# Mutating a minibinder against an archaeal DDE domain

The target was a DDE domain-containing protein from unclassified Candidatus Bathyarchaeota.

Target sequence: MPCSHEAVRLWVKKLGQVTVNVEAKHRRMVAVDETKVKADEWCYVWAAMDVDTREPLAVWVSWQRNILHAEAFLRRVLETCTNKPVILVDEGPWYPEALQALGLGWVHRTFGERNRVERWFRP

Starting minibinder: DPEIEKVVDSFEKQFSRHLKNFSPEERKLGIKIFRSARKKAEKSKGPKGIYYPAFFFIEVLLKKNQ

All structures and binding outcomes were computed, with no experiment behind them.

## Helix 2 and the flanking helices

Trial 1 introduced Asp1Pro, Glu26Thr and Lys40Arg into the binder, a predicted setback for binding. Neither the start nor this variant could be placed reliably on the target, so contacts offered no explanation.

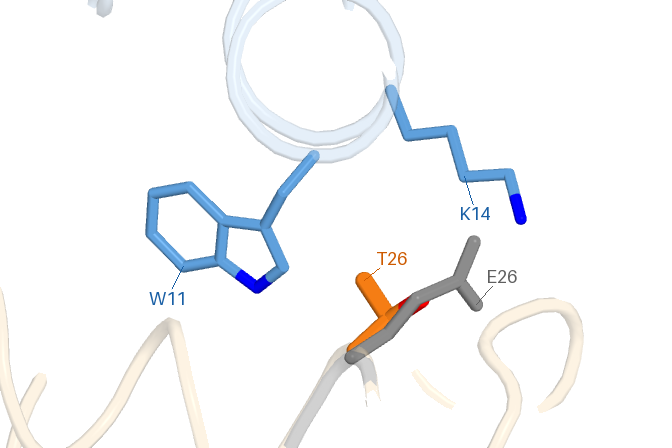
Glu26Thr near target Trp11 and Lys14, with the old side chain gray, the new one orange and target residues blue. Only one of the repeated predictions is pictured each time, with dashes for its possible hydrogen bonds; some don't hold up in repeat predictions, and the text doesn't count them.

Trial 2 combined Phe22Pro, Phe34Met and Pro53Ile, and predicted affinity was reduced. Aromatic rings were removed from a binder loop and helix 2, but with the binding mode unresolved, the cause stayed unknown.

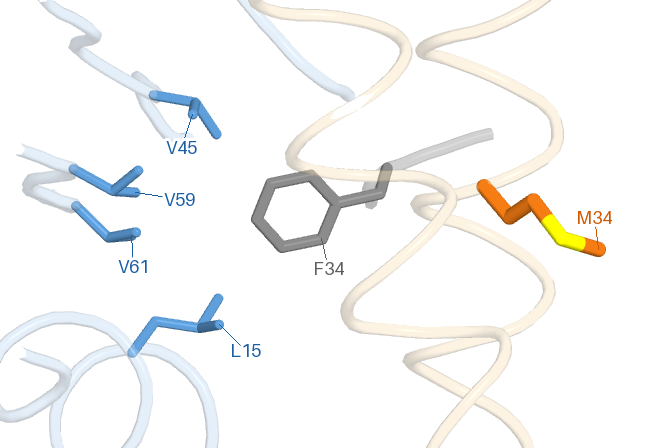
Phe34Met among target Leu15, Val45, Val59 and Val61.

In trial 3, modeling suggested that upon Phe34Ile, Gly49Trp and Tyr51Met the binder lost affinity. Redistributing bulk across helices 2 and 3 yielded no dependable complex, and the start remained the current lead.

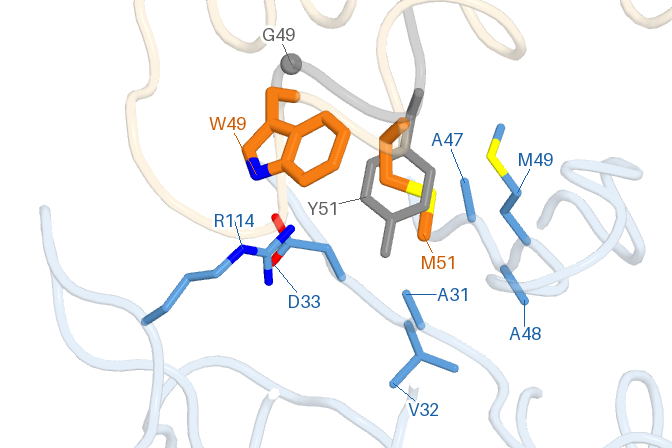
Tyr51Met and Gly49Trp, with target Asp33, Ala47, Met49 and Arg114.

Under Leu29Met, Lys32Gln and Ile33Ala, in trial 4, predicted binding was impaired. Helix 2 gave up a positive charge and a branched hydrophobic side chain, again without interpretable contacts.

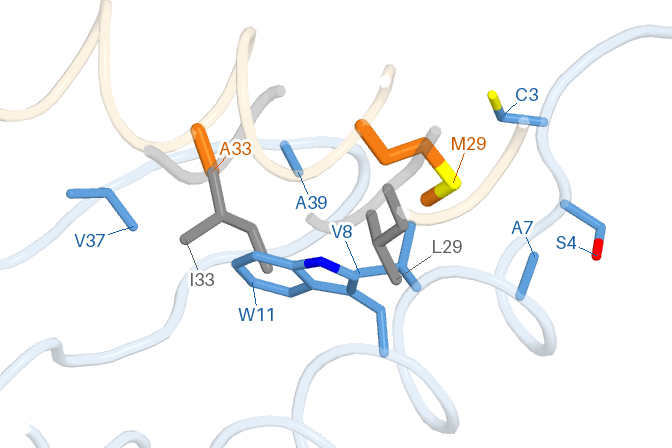
Leu29Met and Ile33Ala near target Val8, Trp11, Val37 and Ala39.

For trial 5's variant, carrying Gln14Pro, His18Leu and Tyr51Phe, modeled engagement with the target intensified. A credible complex emerged. On helix 1, Pro14 lay against target Thr19, Val20 and Asn21, and Leu18 against target Lys14, Leu15 and Val18. On helix 3, Phe51 met target Asp33, Ala47, Ala48 and Met49. Losing the hydroxyl may have suited that mostly nonpolar patch, though no mutation was isolated. This became the current lead.

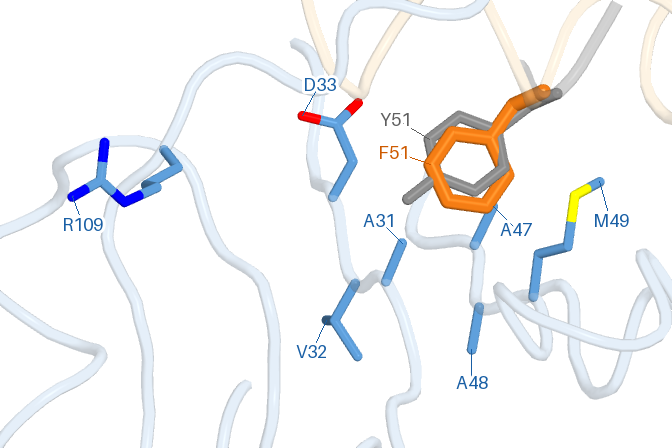
Tyr51Phe beside target Asp33, Ala47, Ala48 and Met49.

Introduced in trial 6, Leu29Lys, Arg38Ala and Phe51Glu were a large predicted setback, and the complex became uncertain. Binder Leu29 had rested on target Ala7 and Val8, while Arg38 had no consistent partner. Putting charges where Leu29 and Phe51 had covered nonpolar surface was a plausible cause, since burying a charge strips away its water.

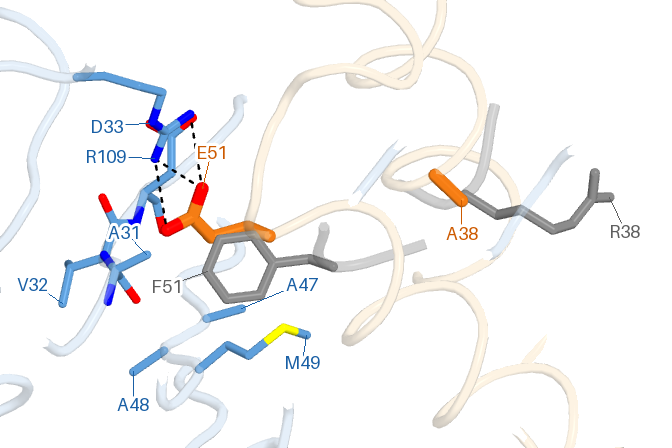
Phe51Glu and Arg38Ala, with target Asp33, Ala47, Met49 and Arg109.

After Val7Met and Ala37Gln, in trial 7, predicted affinity was sharply reduced. Binder Val7 had grazed target Pro56, and binder Ala37 had sat against target Val45. The longer replacements may have lacked room, although no reliable complex remained to show it.

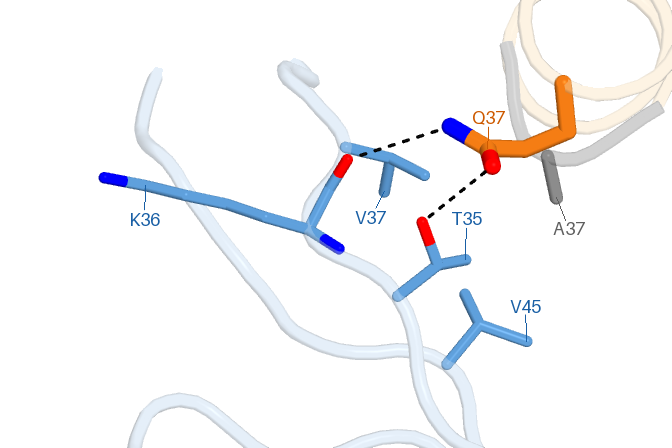
Ala37Gln near target Thr35, Lys36, Val37 and Val45.

Trial 8 made Lys32Glu alone, and modeling suggested that the binder lost affinity. Lys32 had leaned on target Ala39 and formed a salt bridge with target Asp40; glutamate only brushed Ala39. Binder Leu29 reached target Trp11, but helix 1 lost hydrogen bonds to target Thr53 and Asn21. The neighboring aspartate apparently favored a positive partner.

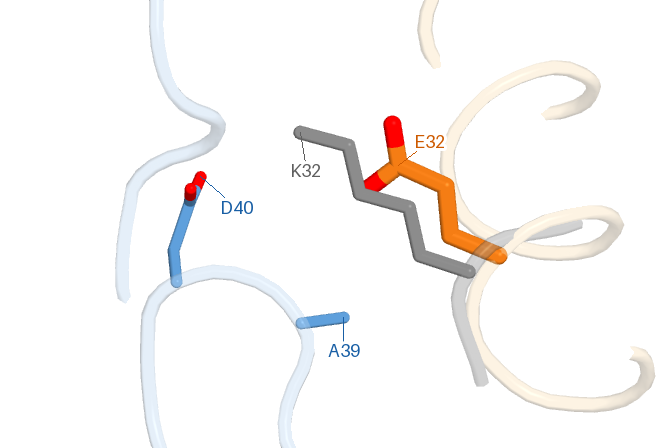
Lys32Glu beside target Ala39 and Asp40.

## Around target Trp11

Under trial 9's Phe56Tyr and Leu62Lys, computed binding was impaired, and the binder's placement became unreliable. Phe56 had made no lasting target contact, whereas Leu62 had lain against target Trp11. A charge in place of that hydrophobic contact was the readier explanation, though unproven.

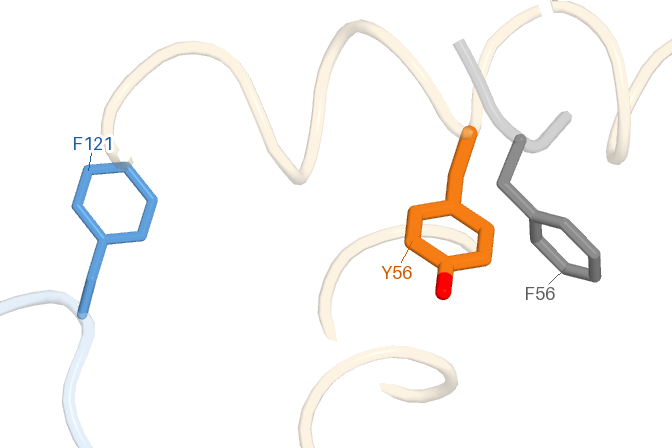
Phe56Tyr, with target Phe121.

In trial 10, the Phe34Leu variant's predicted engagement faded. Binder Phe34 had spanned target Trp11, Val59 and Val61, and leucine left no well-defined complex. Hydrophobicity alone seemed insufficient without the ring's reach, consistent with the earlier variants containing methionine or isoleucine here.

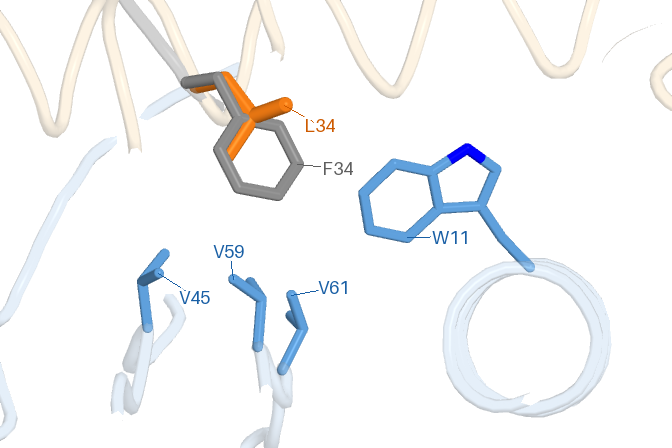
Phe34Leu among target Trp11, Val45, Val59 and Val61.

Introduced together in trial 11, Lys6Arg and Glu26Lys were a setback for predicted binding. Binder Lys6 had hydrogen-bonded to the backbone of target Thr53. Binder Glu26 had contacted target Trp11 and formed a salt bridge with target Lys14. Reversing its charge probably turned attraction into repulsion, but the new complex was too uncertain to confirm this.

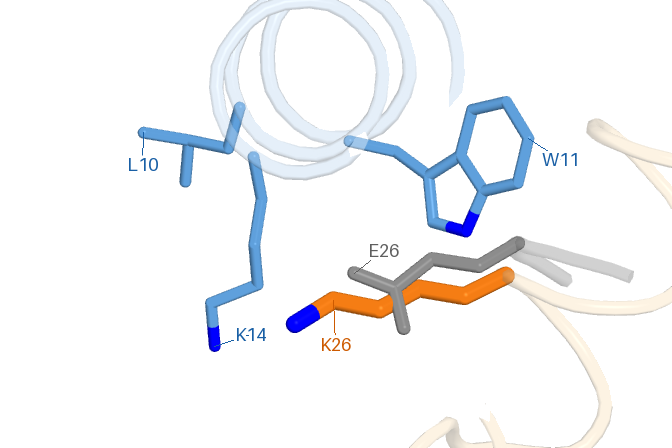
Glu26Lys near target Leu10, Trp11 and Lys14.

## The start of helix 3 and the helix 1 face

After Pro47Val, in trial 12, predicted affinity improved. Proline had only skimmed target Asp90 and Arg109. Valine nestled against these and target Leu88 and Val89, and the backbones of binder Val47 and Lys48 gained hydrogen bonds to Asp90. Proline lacks an amide hydrogen, so replacing it plausibly let the aspartate cap the start of the helix. Although Lys48 lost its salt bridge to Asp90, the variant became the current lead.

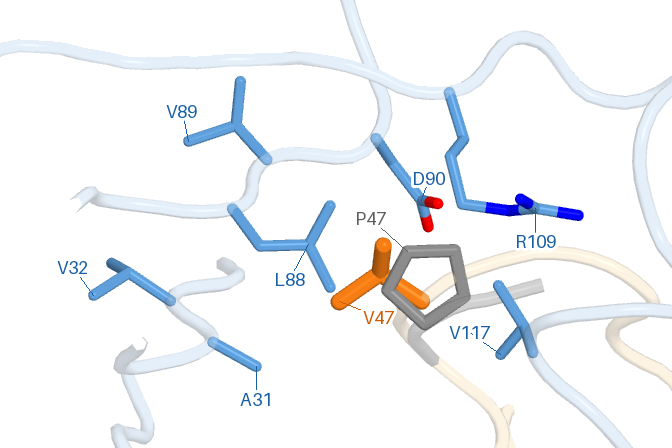
Pro47Val beside target Leu88, Val89, Asp90 and Arg109.

In trial 13, modeling suggested that upon Leu18Lys and Phe55Tyr the binder gained affinity. Lys18 stayed against target Leu15 and added a hydrogen bond to its backbone, while Tyr55 kept the ring's contacts with target Val45 and Ala47. Binder Phe15, Phe22 and Ile50 picked up target Val59, Leu15 and Phe121, respectively, though Phe34 left target Trp11. Lysine's nonpolar stem and polar tip may both have helped, but credit could not be divided. Both mutations were carried forward.

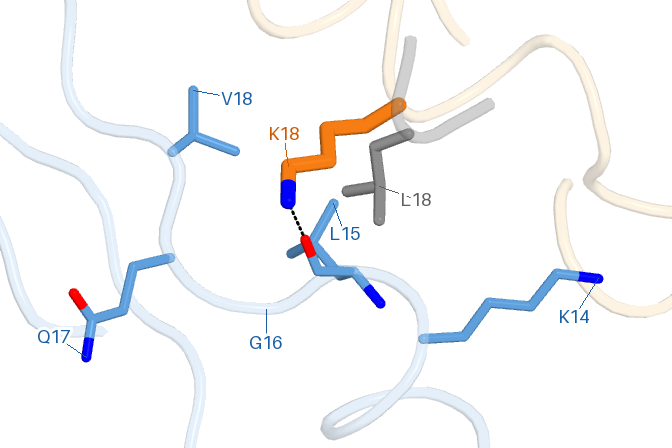
Leu18Lys along target Lys14 through Val18.

Under Lys48Leu and Pro53Lys, in trial 14, predicted binding was impaired. Leu48 still touched target Asp33 but lost lysine's salt bridge to it, along with hydrogen bonds to target Glu34, Thr35 and Asp90. Lys53 gave up proline's contact with target Phe121. Either mismatch could have mattered: a hydrocarbon among polar groups, or a charge replacing nonpolar packing.

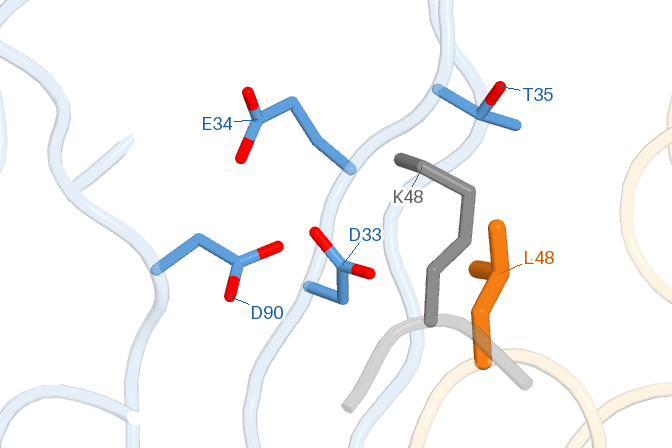
Lys48Leu among target Asp33, Glu34, Thr35 and Asp90.

For the Glu3Pro and Lys45Gly variant of trial 15, modeled engagement weakened. Binder Glu3's salt bridge with target Arg54 disappeared, as did Lys45's glancing contacts with target Arg109, Arg114 and Glu118. Binder Val47 also lost hold of target Leu88 and Asp90, suggesting that the disturbance spread. The current lead was unchanged.

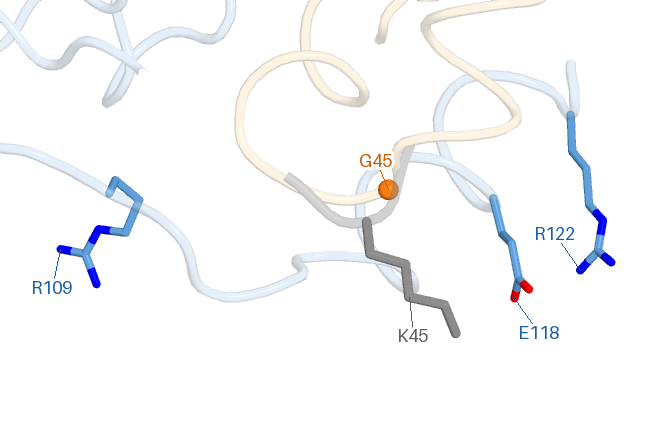
Lys45Gly near target Arg109, Glu118 and Arg122.

Introduced in trial 16, Lys48Gln, Ala54Thr and Leu62Phe were a predicted improvement for binding. Unlike leucine, Gln48 preserved the hydrogen bonds to target Thr35 and Asp90, suggesting that polarity mattered more here than charge. Thr54 lightly touched target Met49, Pro56 and Val59. Phe62 reached target Trp11, which leucine had no longer contacted consistently, perhaps because the ring extended farther. All three joined the current lead, their separate effects unknown.

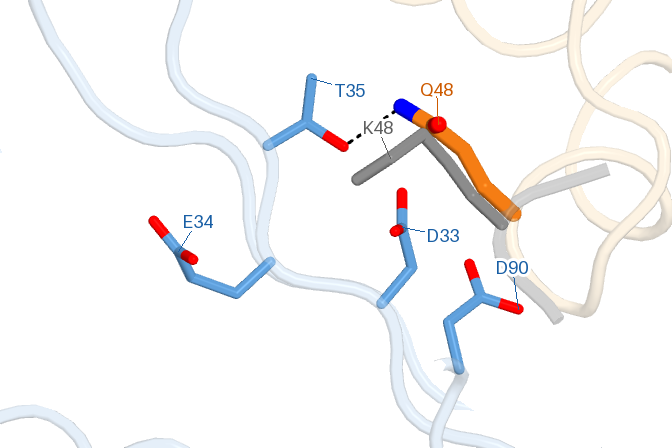
Lys48Gln among target Asp33, Glu34, Thr35 and Asp90.

After Ile4Glu, Pro14Leu and Lys45Gly, in trial 17, predicted affinity improved. Leu14 settled onto target Val18, which proline had merely grazed, and plausibly suited helix 1 better. Glu4 made faint new contacts with target Thr53, Arg54 and Glu55, and Gly45 retained a backbone hydrogen bond to target Arg109. Binder Ser10 gained a hydrogen bond to the backbone of target Asn21, although binder Glu3 approached the like-charged Glu55. Having appeared in trial 15 too, Lys45Gly could not explain the gain by itself. All three were kept.

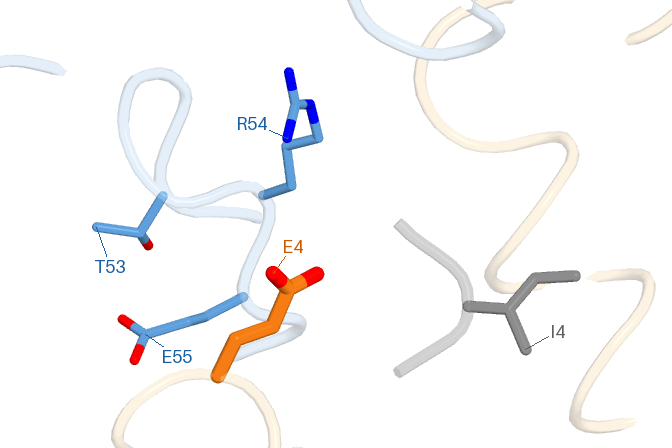
Ile4Glu near target Thr53, Arg54 and Glu55, with the old binder superimposed on the new pose.

In trial 18, modeling suggested that upon Val7Ala, Phe11Met and Ile50Leu the binder lost a great deal of affinity. Ala7 dropped valine's contacts with target Val20, Glu55 and Pro56. Phe11 had covered target Val18, Val20, Pro56, Ala58 and Val59, of which methionine kept only Pro56. Ile50 had pressed against target Met49 and Val117, whereas leucine just skimmed Ala31, Met49 and Leu88. The binder shifted, probably because several hydrophobic supports weakened together, and the mutations were discarded.

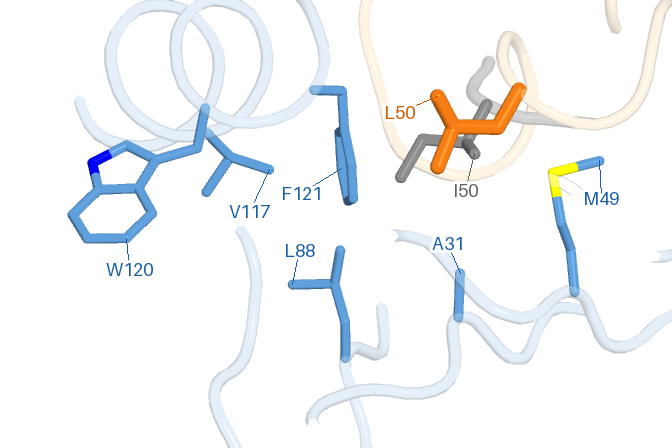
Ile50Leu among target Ala31, Met49, Leu88, Val117 and Phe121.

## The whole interface

The best design came from trial 17, with a confidently modeled interface and far better predicted binding than the start. It carried Ile4Glu, Gln14Leu, His18Lys, Lys45Gly, Pro47Val, Lys48Gln, Tyr51Phe, Ala54Thr, Phe55Tyr and Leu62Phe.

Final sequence: DPEEEKVVDSFEKLFSRKLKNFSPEERKLGIKIFRSARKKAEKSGGVQGIFYPTYFFIEVLFKKNQ

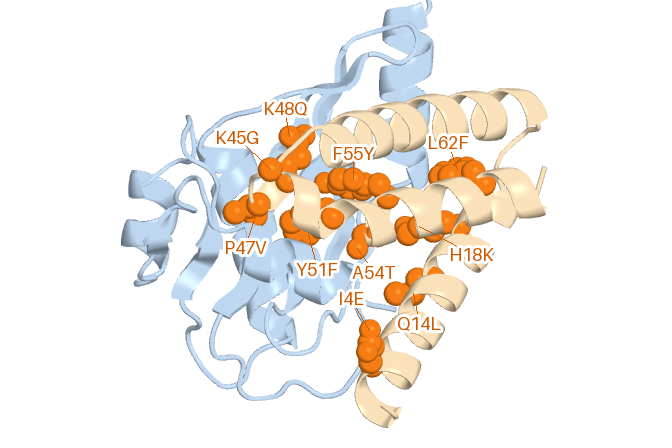
The final complex, with the target pale blue, the binder pale orange and side chains that differ from the start as orange spheres.

The predictions favored close hydrophobic packing from all three binder helices, supported by well-matched polar groups. Single mutations gave the clearest preferences: a positive side chain at binder position 32 for target Asp40, an aromatic ring at 34 for target Val59 and Val61, and valine over proline at 47, with its backbone available to target Asp90.

Grouped mutations gave more tentative ones. On helix 1, the models favored nonpolar Val7, Phe11 and Leu14 over the patch formed by target Val18, Val20 and Pro56, with Lys18 bonding to the backbone of target Leu15. On helix 2, they favored an acid at 26 for target Lys14, a hydrophobic residue at 29 and a small one at 37. On helix 3, they favored a hydrogen-bonding side chain at 48 for target Thr35, Ile50 and Phe51 around target Met49, Pro53 against target Phe121, and a ring at 62 for target Trp11. They disfavored charges at binder positions 29, 51, 53 and 62, charge reversal at 26 or 32, and trading the rings at 11 or 34 for aliphatic side chains.